# Residue swaps in a minibinder against phosphoribosylpyrophosphate synthetase

The target is phosphoribosylpyrophosphate synthetase from Acidimicrobiales.

Target sequence: MRHMTDGTEMETLSQATTRLSKAGYVENYTARDGHLACGKCGASYDPATVTIDEIVRFEGQSNPDDEAVAYAIDAGCGHRGLYVSAYGPDATADDIAVVAALPDARP

Starting binder sequence: SIENMTPYEFFMFARNIVRYTEPKEAIKILEEILKEVKKSKSPRVERNRKFWIKYVKILLKLLKKAQ

In silico complex, binder last:
């Protein structure tokens, strides 16, 4: 998948996750029961309480409507991580509920 | 118009209706959007029809539950 900015930079999802991990977003979140779940530590964050520092949008190479979005999240108390949600057939009800509850991104 | 939106743009459009519109009015607007998605002949909507119906139905369920 490729970054969907103005087309002057081509960043893959893998490149974006590497860049954001180097910037301190080292946890990985999934959507579970309406919350952001950290796979390694088991912490659960209410999506309404977190801060979104960056949103990066990607298209599928074969189908540009096969979108994914990476969220750089500050969950508070020094916890920062990445949440990736599919915007297509792989989106789950948990993903939709979490994204619906996420705040708007910081300017 | 929904016919020019990407899937991300469509989901955020529908989600913002839930977030920034009174619940009874939001339900009405989302139900109208659902009808529009079901009947649209736009190639983009046709490619995404199943997924967009799924998104809108889940948002409606969340909204009705919060009532």
């Amino acid at each position: 998948m490729r970054h969907m900015t103005d087309g002057t930079e081509m960043e893959t999802l893998s490149q974006a996750t590497t860049r954001l991990s180097k910037a301190g977003y080292v946890e990985n979140y999934t959507a579970r029961d309406g919350h952001l779940a950290c796979g390694k530590c088991g912490a659960s964050y209410d999506p309404a309480t977190v801060t979104i520092d960056e949103i990066v949008r990607f298209e599928g190479q074969s189908n540009p409507d096969d979108e994914a979005v990476a969220y750089a999240i500050d969950a508070g108390c020094g916890h920062r991580g990445l949440y990736v949600s599919a915007y297509g057939p792989d989106a789950t009800a948990d993903d939709i509920a979490v994204v619906a509850a996420l705040p708007d991104a910081r300017p | 118009s929904i016919e020019n939106m990407t899937p991300y743009e469509f989901f955020m459009f529908a989600r913002n209706i839930v977030r920034y519109t009174e619940p009874k009015e939001a339900i009405k607007i989302l139900e109208e959007i659902l009808k529009e998605v079901k009947k649209s002949k736009s190639p983009r909507v046709e490619r995404n029809r199943k997924f967009w119906i799924k998104y809108v139905k889940i948002l409606l369920k969340l909204l009705k539950k919060a009532q």

All structures and effects on binding described here come from computational prediction, not from laboratory measurement.

## Step 1: Pro7 to Asn and Arg15 to Lys

The predicted grip of the variant with Pro7 to Asn and Arg15 to Lys tightens relative to the starting design. In helix 1, Asn7 retains proline's packing against target Asp65 and Tyr87, and adds hydrogen bonds to their backbones and to target Asp66. Lys15 trades arginine's salt bridge with target Asp104 for hydrogen bonds to the backbone of target Val99 and Leu102. Either swap could account for the gain, and both enter the reference, the best design so far, on which each step builds.

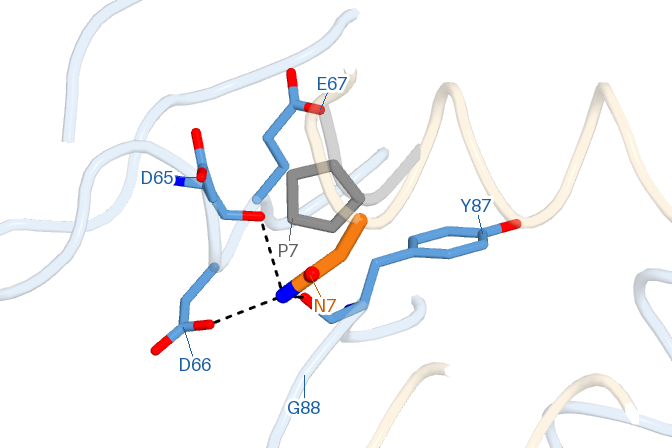
Pro7 to Asn, with the old side chain gray, the new one orange, and target residues including Asp65, Asp66 and Tyr87 blue. Throughout, dashed lines are the polar contacts of just the one model drawn; the text counts only contacts that most of the models share.

## Step 2: Asn7 to Val and Phe11 to Val

Weaker binding than the reference is computed for Asn7 to Val with Phe11 to Val. Val7 loses the asparagine's hydrogen bonds. Further along helix 1, Phe11 lies against target Tyr87, Val99 and Ala100, whereas the smaller valine reaches only Tyr87. Both losses plausibly matter, and neither swap is kept.

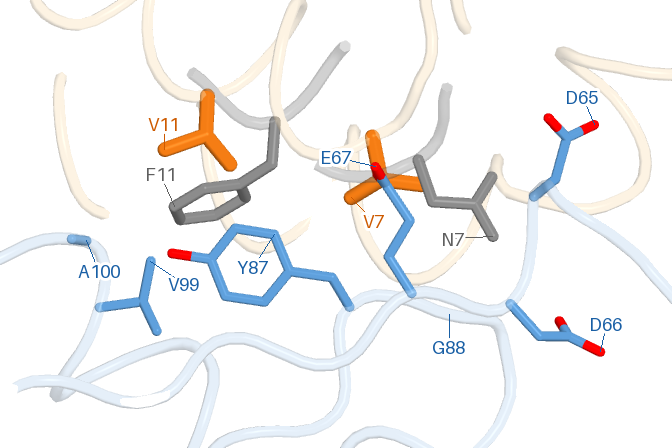
Asn7 to Val and Phe11 to Val beside target Asp65, Tyr87, Val99 and Ala100.

## Step 3: Tyr8 to Arg and Asn48 to Gln

The variant with Tyr8 to Arg and Asn48 to Gln is predicted to engage the target less strongly than the reference does. Tyr8 in helix 1 rests on target Arg57, Val69 and Tyr87. Arginine gains a salt bridge with target Glu67, but leaves Val69 and brings a probably unfavorable positive charge near Arg57. In helix 3, Gln48 keeps a hydrogen bond to target Asp65 but loses that to target Asn63. The pair is dropped.

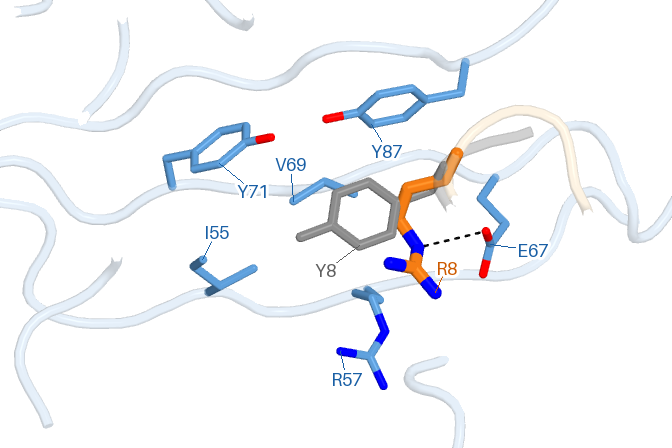
Tyr8 to Arg beside target Arg57, Glu67, Val69 and Tyr87.

## Step 4: Tyr8 to Pro

When Tyr8 to Pro is present, the binder's hold is expected to loosen sharply. The variant cannot be placed reliably on the target, so its contacts are unknown. Proline removes the aromatic ring and a backbone hydrogen bond donor, and may also distort the start of helix 1. Tyr8 stays.

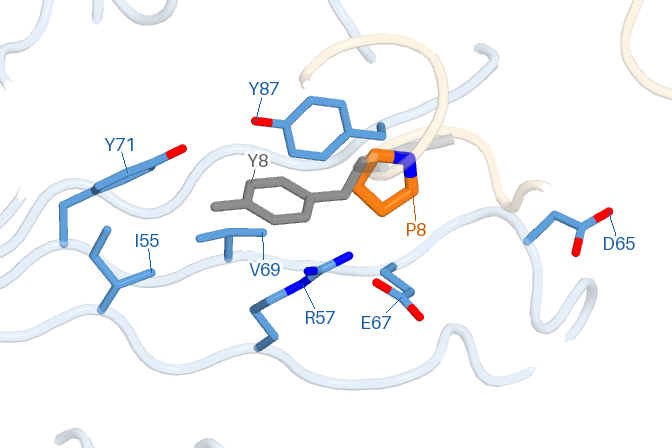
Tyr8 to Pro, shown with target Arg57, Val69 and Tyr87.

## Step 5: Asn7 to Ile and Asn48 to Tyr

With Asn7 to Ile and Asn48 to Tyr installed, the design is modelled as a far inferior binder. Ile7 touches only target Tyr87. Tyr48 lies against target Asp65, Gly88 and Pro89 and bonds to Asp66, but gives up hydrogen bonds to target Asn63 and Asp65. Added bulk apparently cannot replace the small amides at this acidic loop, and both asparagines remain.

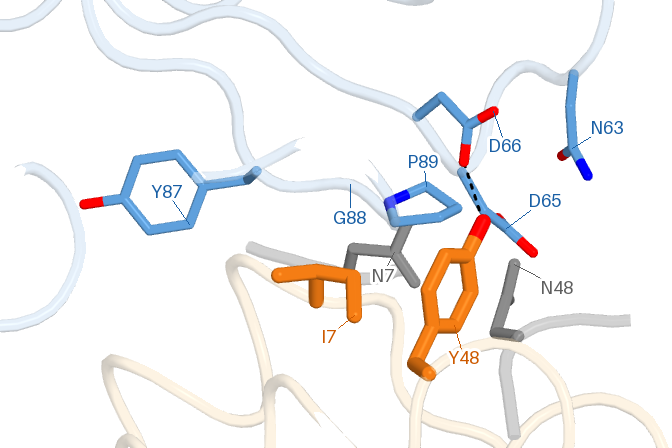
Asn48 to Tyr and Asn7 to Ile near target Asn63, Asp65, Asp66 and Tyr87.

## Step 6: Asn7 to Ala and Leu62 to Ala

With Asn7 to Ala and Leu62 to Ala, the predicted association deteriorates. Ala7 keeps only the contact with target Tyr87, while Ala62 in helix 3 loses a marginal one with target Ala100. The missing Asn7 hydrogen bonds are a plausible cost, although the effects are not separated. The reference stands.

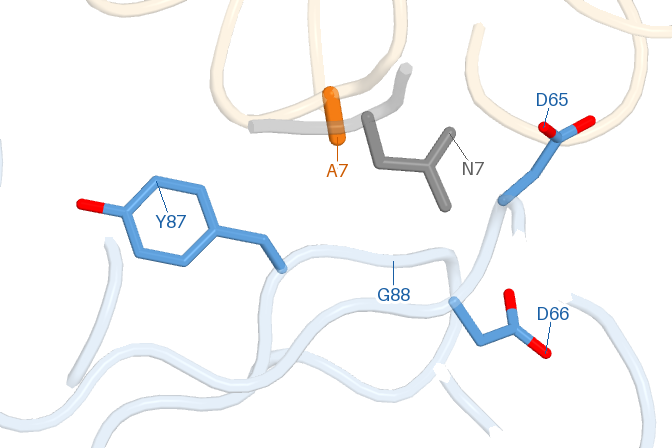
Asn7 to Ala beside target Asp65, Asp66 and Tyr87.

## Step 7: Glu9 to Leu

The modelled grip of the Glu9 to Leu variant neither tightens nor loosens appreciably. Glu9 in helix 1 forms a salt bridge with target Arg57, which leucine merely grazes. That bridge therefore seems to contribute little, as is common for charge pairs that compete with water. The reference keeps Glu9.

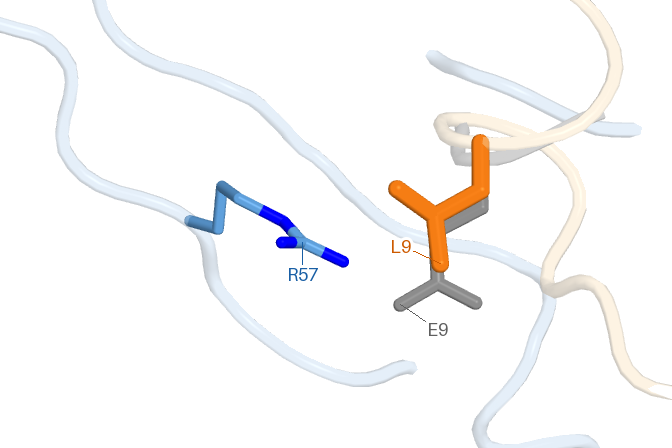
Glu9 to Leu beside target Arg57.

## Step 8: Phe11 to Trp and Ile58 to Leu

Weaker binding is computed for Phe11 to Trp with Ile58 to Leu. The larger ring keeps target Tyr87 and Val99 but exchanges Ala100 for Ile96. Leu58 in helix 3 retains target Ile96 and loses Ala93, and binder Tyr55 comes off target Tyr87. This nonpolar surface may require a particular shape as well as hydrophobicity. Neither swap is retained.

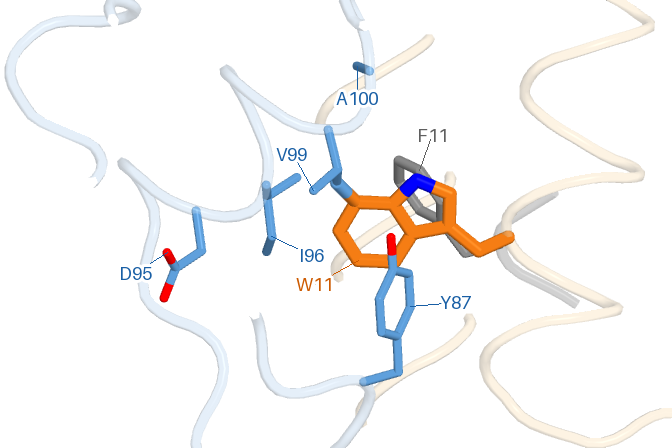
Phe11 to Trp near target Tyr87, Ile96, Val99 and Ala100.

## Step 9: Thr6 to Tyr and Arg19 to Phe

The variant with Thr6 to Tyr and Arg19 to Phe is predicted to engage the target less strongly than the reference. Just before helix 1, Tyr6 loses threonine's hydrogen bond to target Glu67. Within that helix, Phe19 rests on target Pro103, replacing a salt bridge with target Asp104 and a hydrogen bond to the Leu102 backbone. The rings seem poor substitutes for these polar links, and both are discarded.

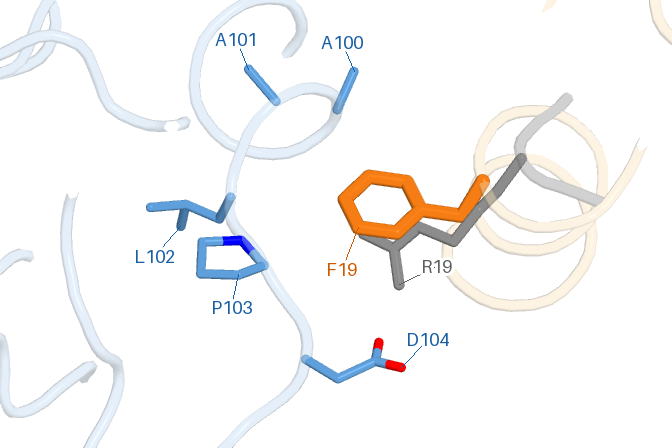
Arg19 to Phe beside target Leu102, Pro103 and Asp104.

## Step 10: Asn7 to Lys

Once Asn7 to Lys is present, the binder's hold is expected to loosen greatly. Lysine still contacts target Asp65 and Tyr87 and forms a salt bridge with Asp66, but the hydrogen bonds to the target backbone disappear. This lone swap suggests that asparagine's bonding geometry matters more than a complementary charge. Asn7 stays.

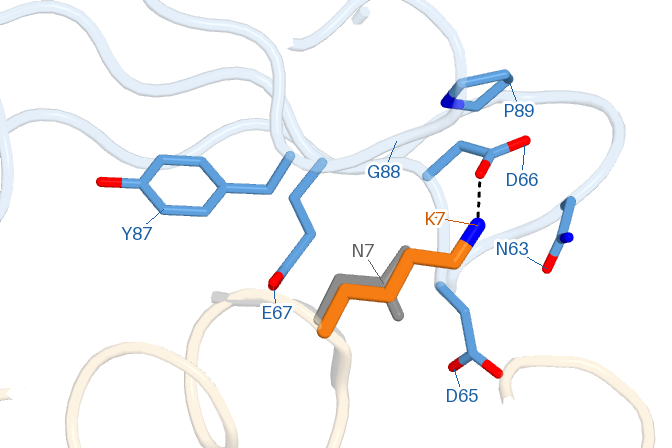
Asn7 to Lys near target Asp65, Asp66 and Tyr87.

## Step 11: Lys15 to Gln

With Lys15 to Gln installed, the design is modelled as an inferior binder. The shorter, neutral glutamine touches target Val99 without making lysine's hydrogen bonds to the Val99 and Leu102 backbone. The binder also shifts on the target, and its distant Thr6 loses the bond to target Glu67. Lys15, which may help set the orientation of helix 1, is retained.

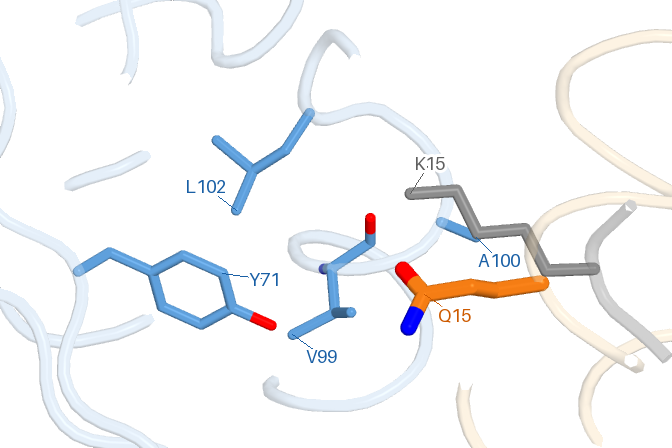
Lys15 to Gln beside target Val99, Ala100 and Leu102.

## Step 12: Lys15 to Tyr

With Lys15 to Tyr, the computed association deteriorates. Tyrosine preserves the contact with target Ala100 and the bond to the Leu102 backbone, but not the bond to Val99. Lysine's flexible, charged tip probably suits the backbone carbonyls at the end of this target helix better than a hydroxyl does. The reference is unchanged.

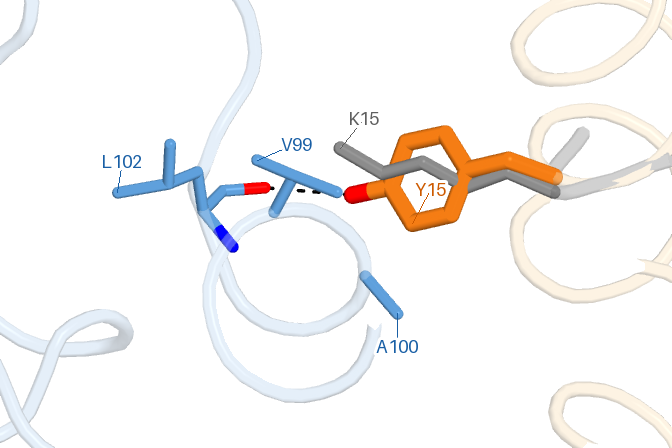
Lys15 to Tyr beside target Val99, Ala100 and Leu102.

## Step 13: Lys54 to Phe and Ala66 to Lys

The predicted grip of the variant with Lys54 to Phe and Ala66 to Lys tightens. In helix 3, Phe54 gives up lysine's hydrogen bond to the backbone of target Ala91, but extends the packing from target Ile96 to Thr92 and Ala93. Binder position 66 makes no lasting target contact before or after. Broader packing is a plausible explanation, though neither swap is tested alone. Both enter the reference.

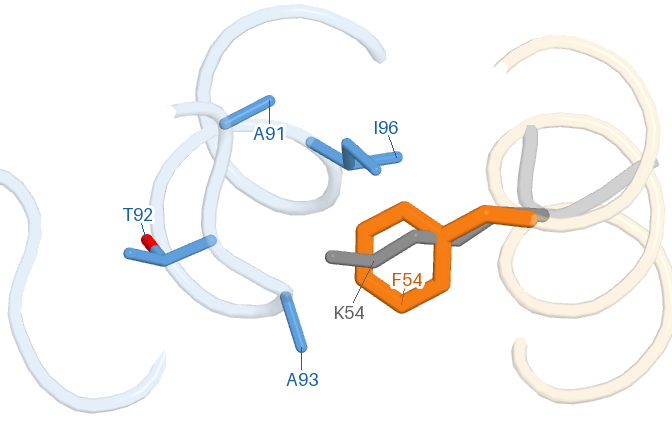
Lys54 to Phe near target Ala91, Thr92, Ala93 and Ile96.

## Step 14: Tyr8 to Arg and Lys15 to Asp

Much weaker binding than the new reference is computed for Tyr8 to Arg with Lys15 to Asp. No dependable bound arrangement emerges. Judging from the reference, Arg8 would approach the like charge of target Arg57, and Asp15 could not donate hydrogen bonds to the carbonyls of target Val99 and Leu102. The pair is dropped.

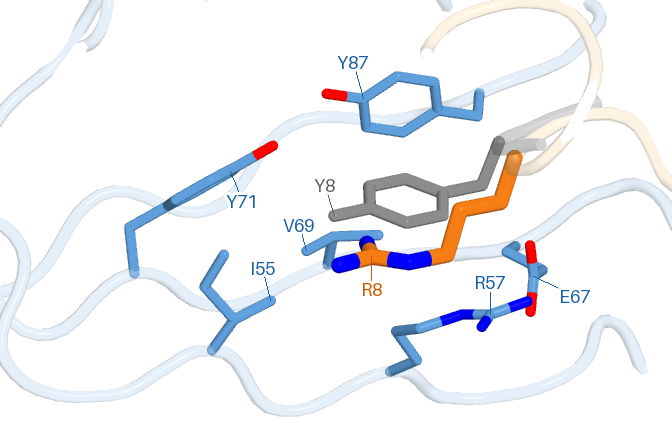
Tyr8 to Arg, with the variant overlaid on the earlier design's pose, near target Arg57, Glu67 and Tyr87.

## Step 15: Phe54 to Trp

The Phe54 to Trp variant is predicted to engage the target far less strongly than the reference. Tryptophan keeps phenylalanine's partners and adds target Ala91, but binder Phe11 loses target Ala100, and binder Tyr55 loses target Tyr87 and Gly88. The larger ring may disturb the surrounding fit, although the contacts do not clearly explain so large a drop. Phe54 stays.

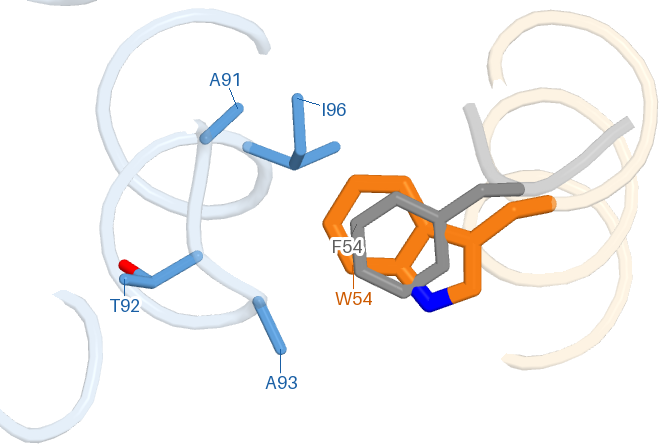
Phe54 to Trp near target Ala91, Thr92, Ala93 and Ile96.

## Step 16: Tyr55 to Arg

When Tyr55 to Arg is present, the binder's hold is expected to loosen severely. At this helix 3 position, both side chains lie against target Tyr87 and Ile96, but arginine lacks tyrosine's hydrogen bond to the target Gly88 backbone. A likely cost is the placement of an unpaired charge in largely nonpolar surroundings. The swap is discarded.

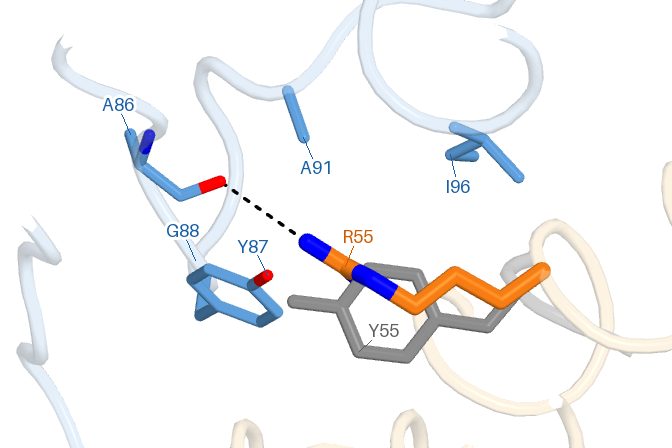
Tyr55 to Arg beside target Tyr87, Gly88 and Ile96.

## Step 17: Asn7 to Ala and Lys15 to Arg

With Asn7 to Ala and Lys15 to Arg installed, the design is modelled as a far inferior binder. Ala7 again forfeits the asparagine's hydrogen bonds. Arg15 regains the salt bridge with target Asp104 and bonds to the Leu102 backbone, but loses target Val99. The restored charge pair apparently cannot offset these losses, and the reference stands.

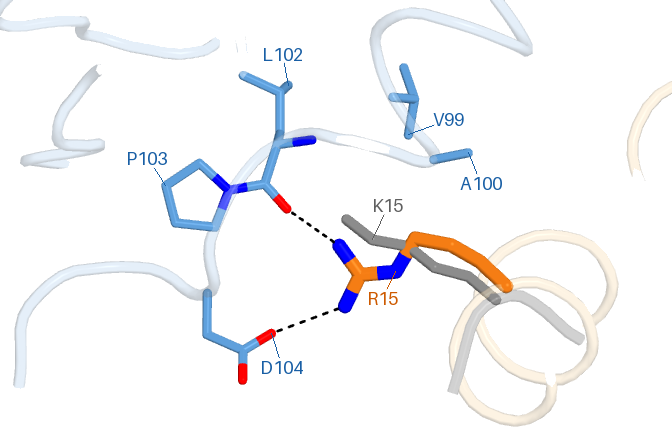
Lys15 to Arg near target Val99, Leu102 and Asp104.

## Step 18: Tyr55 to Gln

With Tyr55 to Gln, the predicted association improves. Glutamine only brushes target Tyr87 and Ile96 and, like arginine, lacks the bond to target Gly88, so that bond appears dispensable. Nearby, binder Phe51 leaves target Pro89 and gains Tyr87 and Ala91. A smaller, neutral residue may let this ring settle better without introducing a charge. The swap is kept.

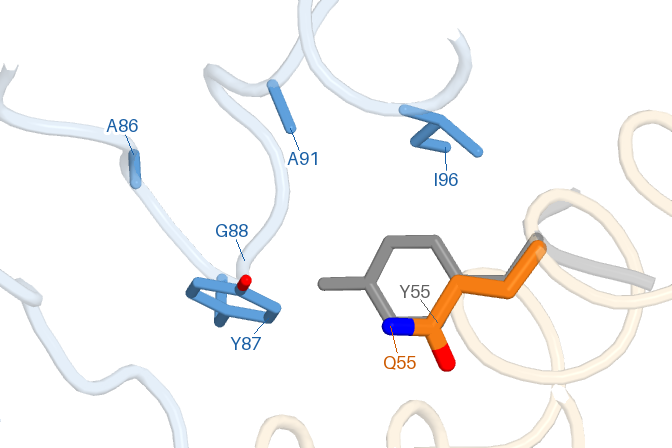
Tyr55 to Gln beside target Tyr87, Gly88, Ala91 and Ile96.

## The final design and what the target favors

The best design overall carries Pro7 to Asn, Arg15 to Lys, Lys54 to Phe, Tyr55 to Gln and Ala66 to Lys. It is predicted to bind far better than the starting design, and its interface is modelled with confidence.

Final binder sequence: SIENMTNYEFFMFAKNIVRYTEPKEAIKILEEILKEVKKSKSPRVERNRKFWIFQVKILLKLLKKKQ

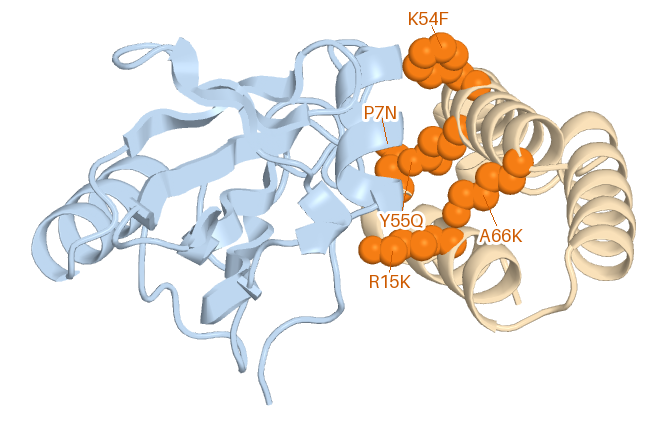
The whole final complex, with the target pale blue, the binder pale orange and side chains that differ from the start as orange spheres.

The predictions favor well-placed hydrogen bonds to the target backbone. Binder position 7 prefers asparagine, which bridges target Asp65 and Tyr87, and position 15 prefers lysine, which reaches target Val99 and Leu102. Polar binder residues Thr6, Arg44, Arg47 and Asn48 meet the acidic loop around target Asp65, while binder Arg19 and Tyr20 meet target Asp104, though none of these is tested alone.

For the nonpolar surface around target Tyr87 and Ile96, the favored design uses binder Tyr8, Phe11, Phe51, Phe54 and Ile58, with a neutral glutamine at position 55. The predictions argue against lysine at binder position 7, proline at 8, glutamine or tyrosine at 15, tryptophan at 54 and arginine at 55. Paired swaps also cast doubt on aliphatic residues at 7, arginine at 8, and valine or tryptophan at 11. Overall, they favor close fit and backbone hydrogen bonding over extra bulk or an added salt bridge.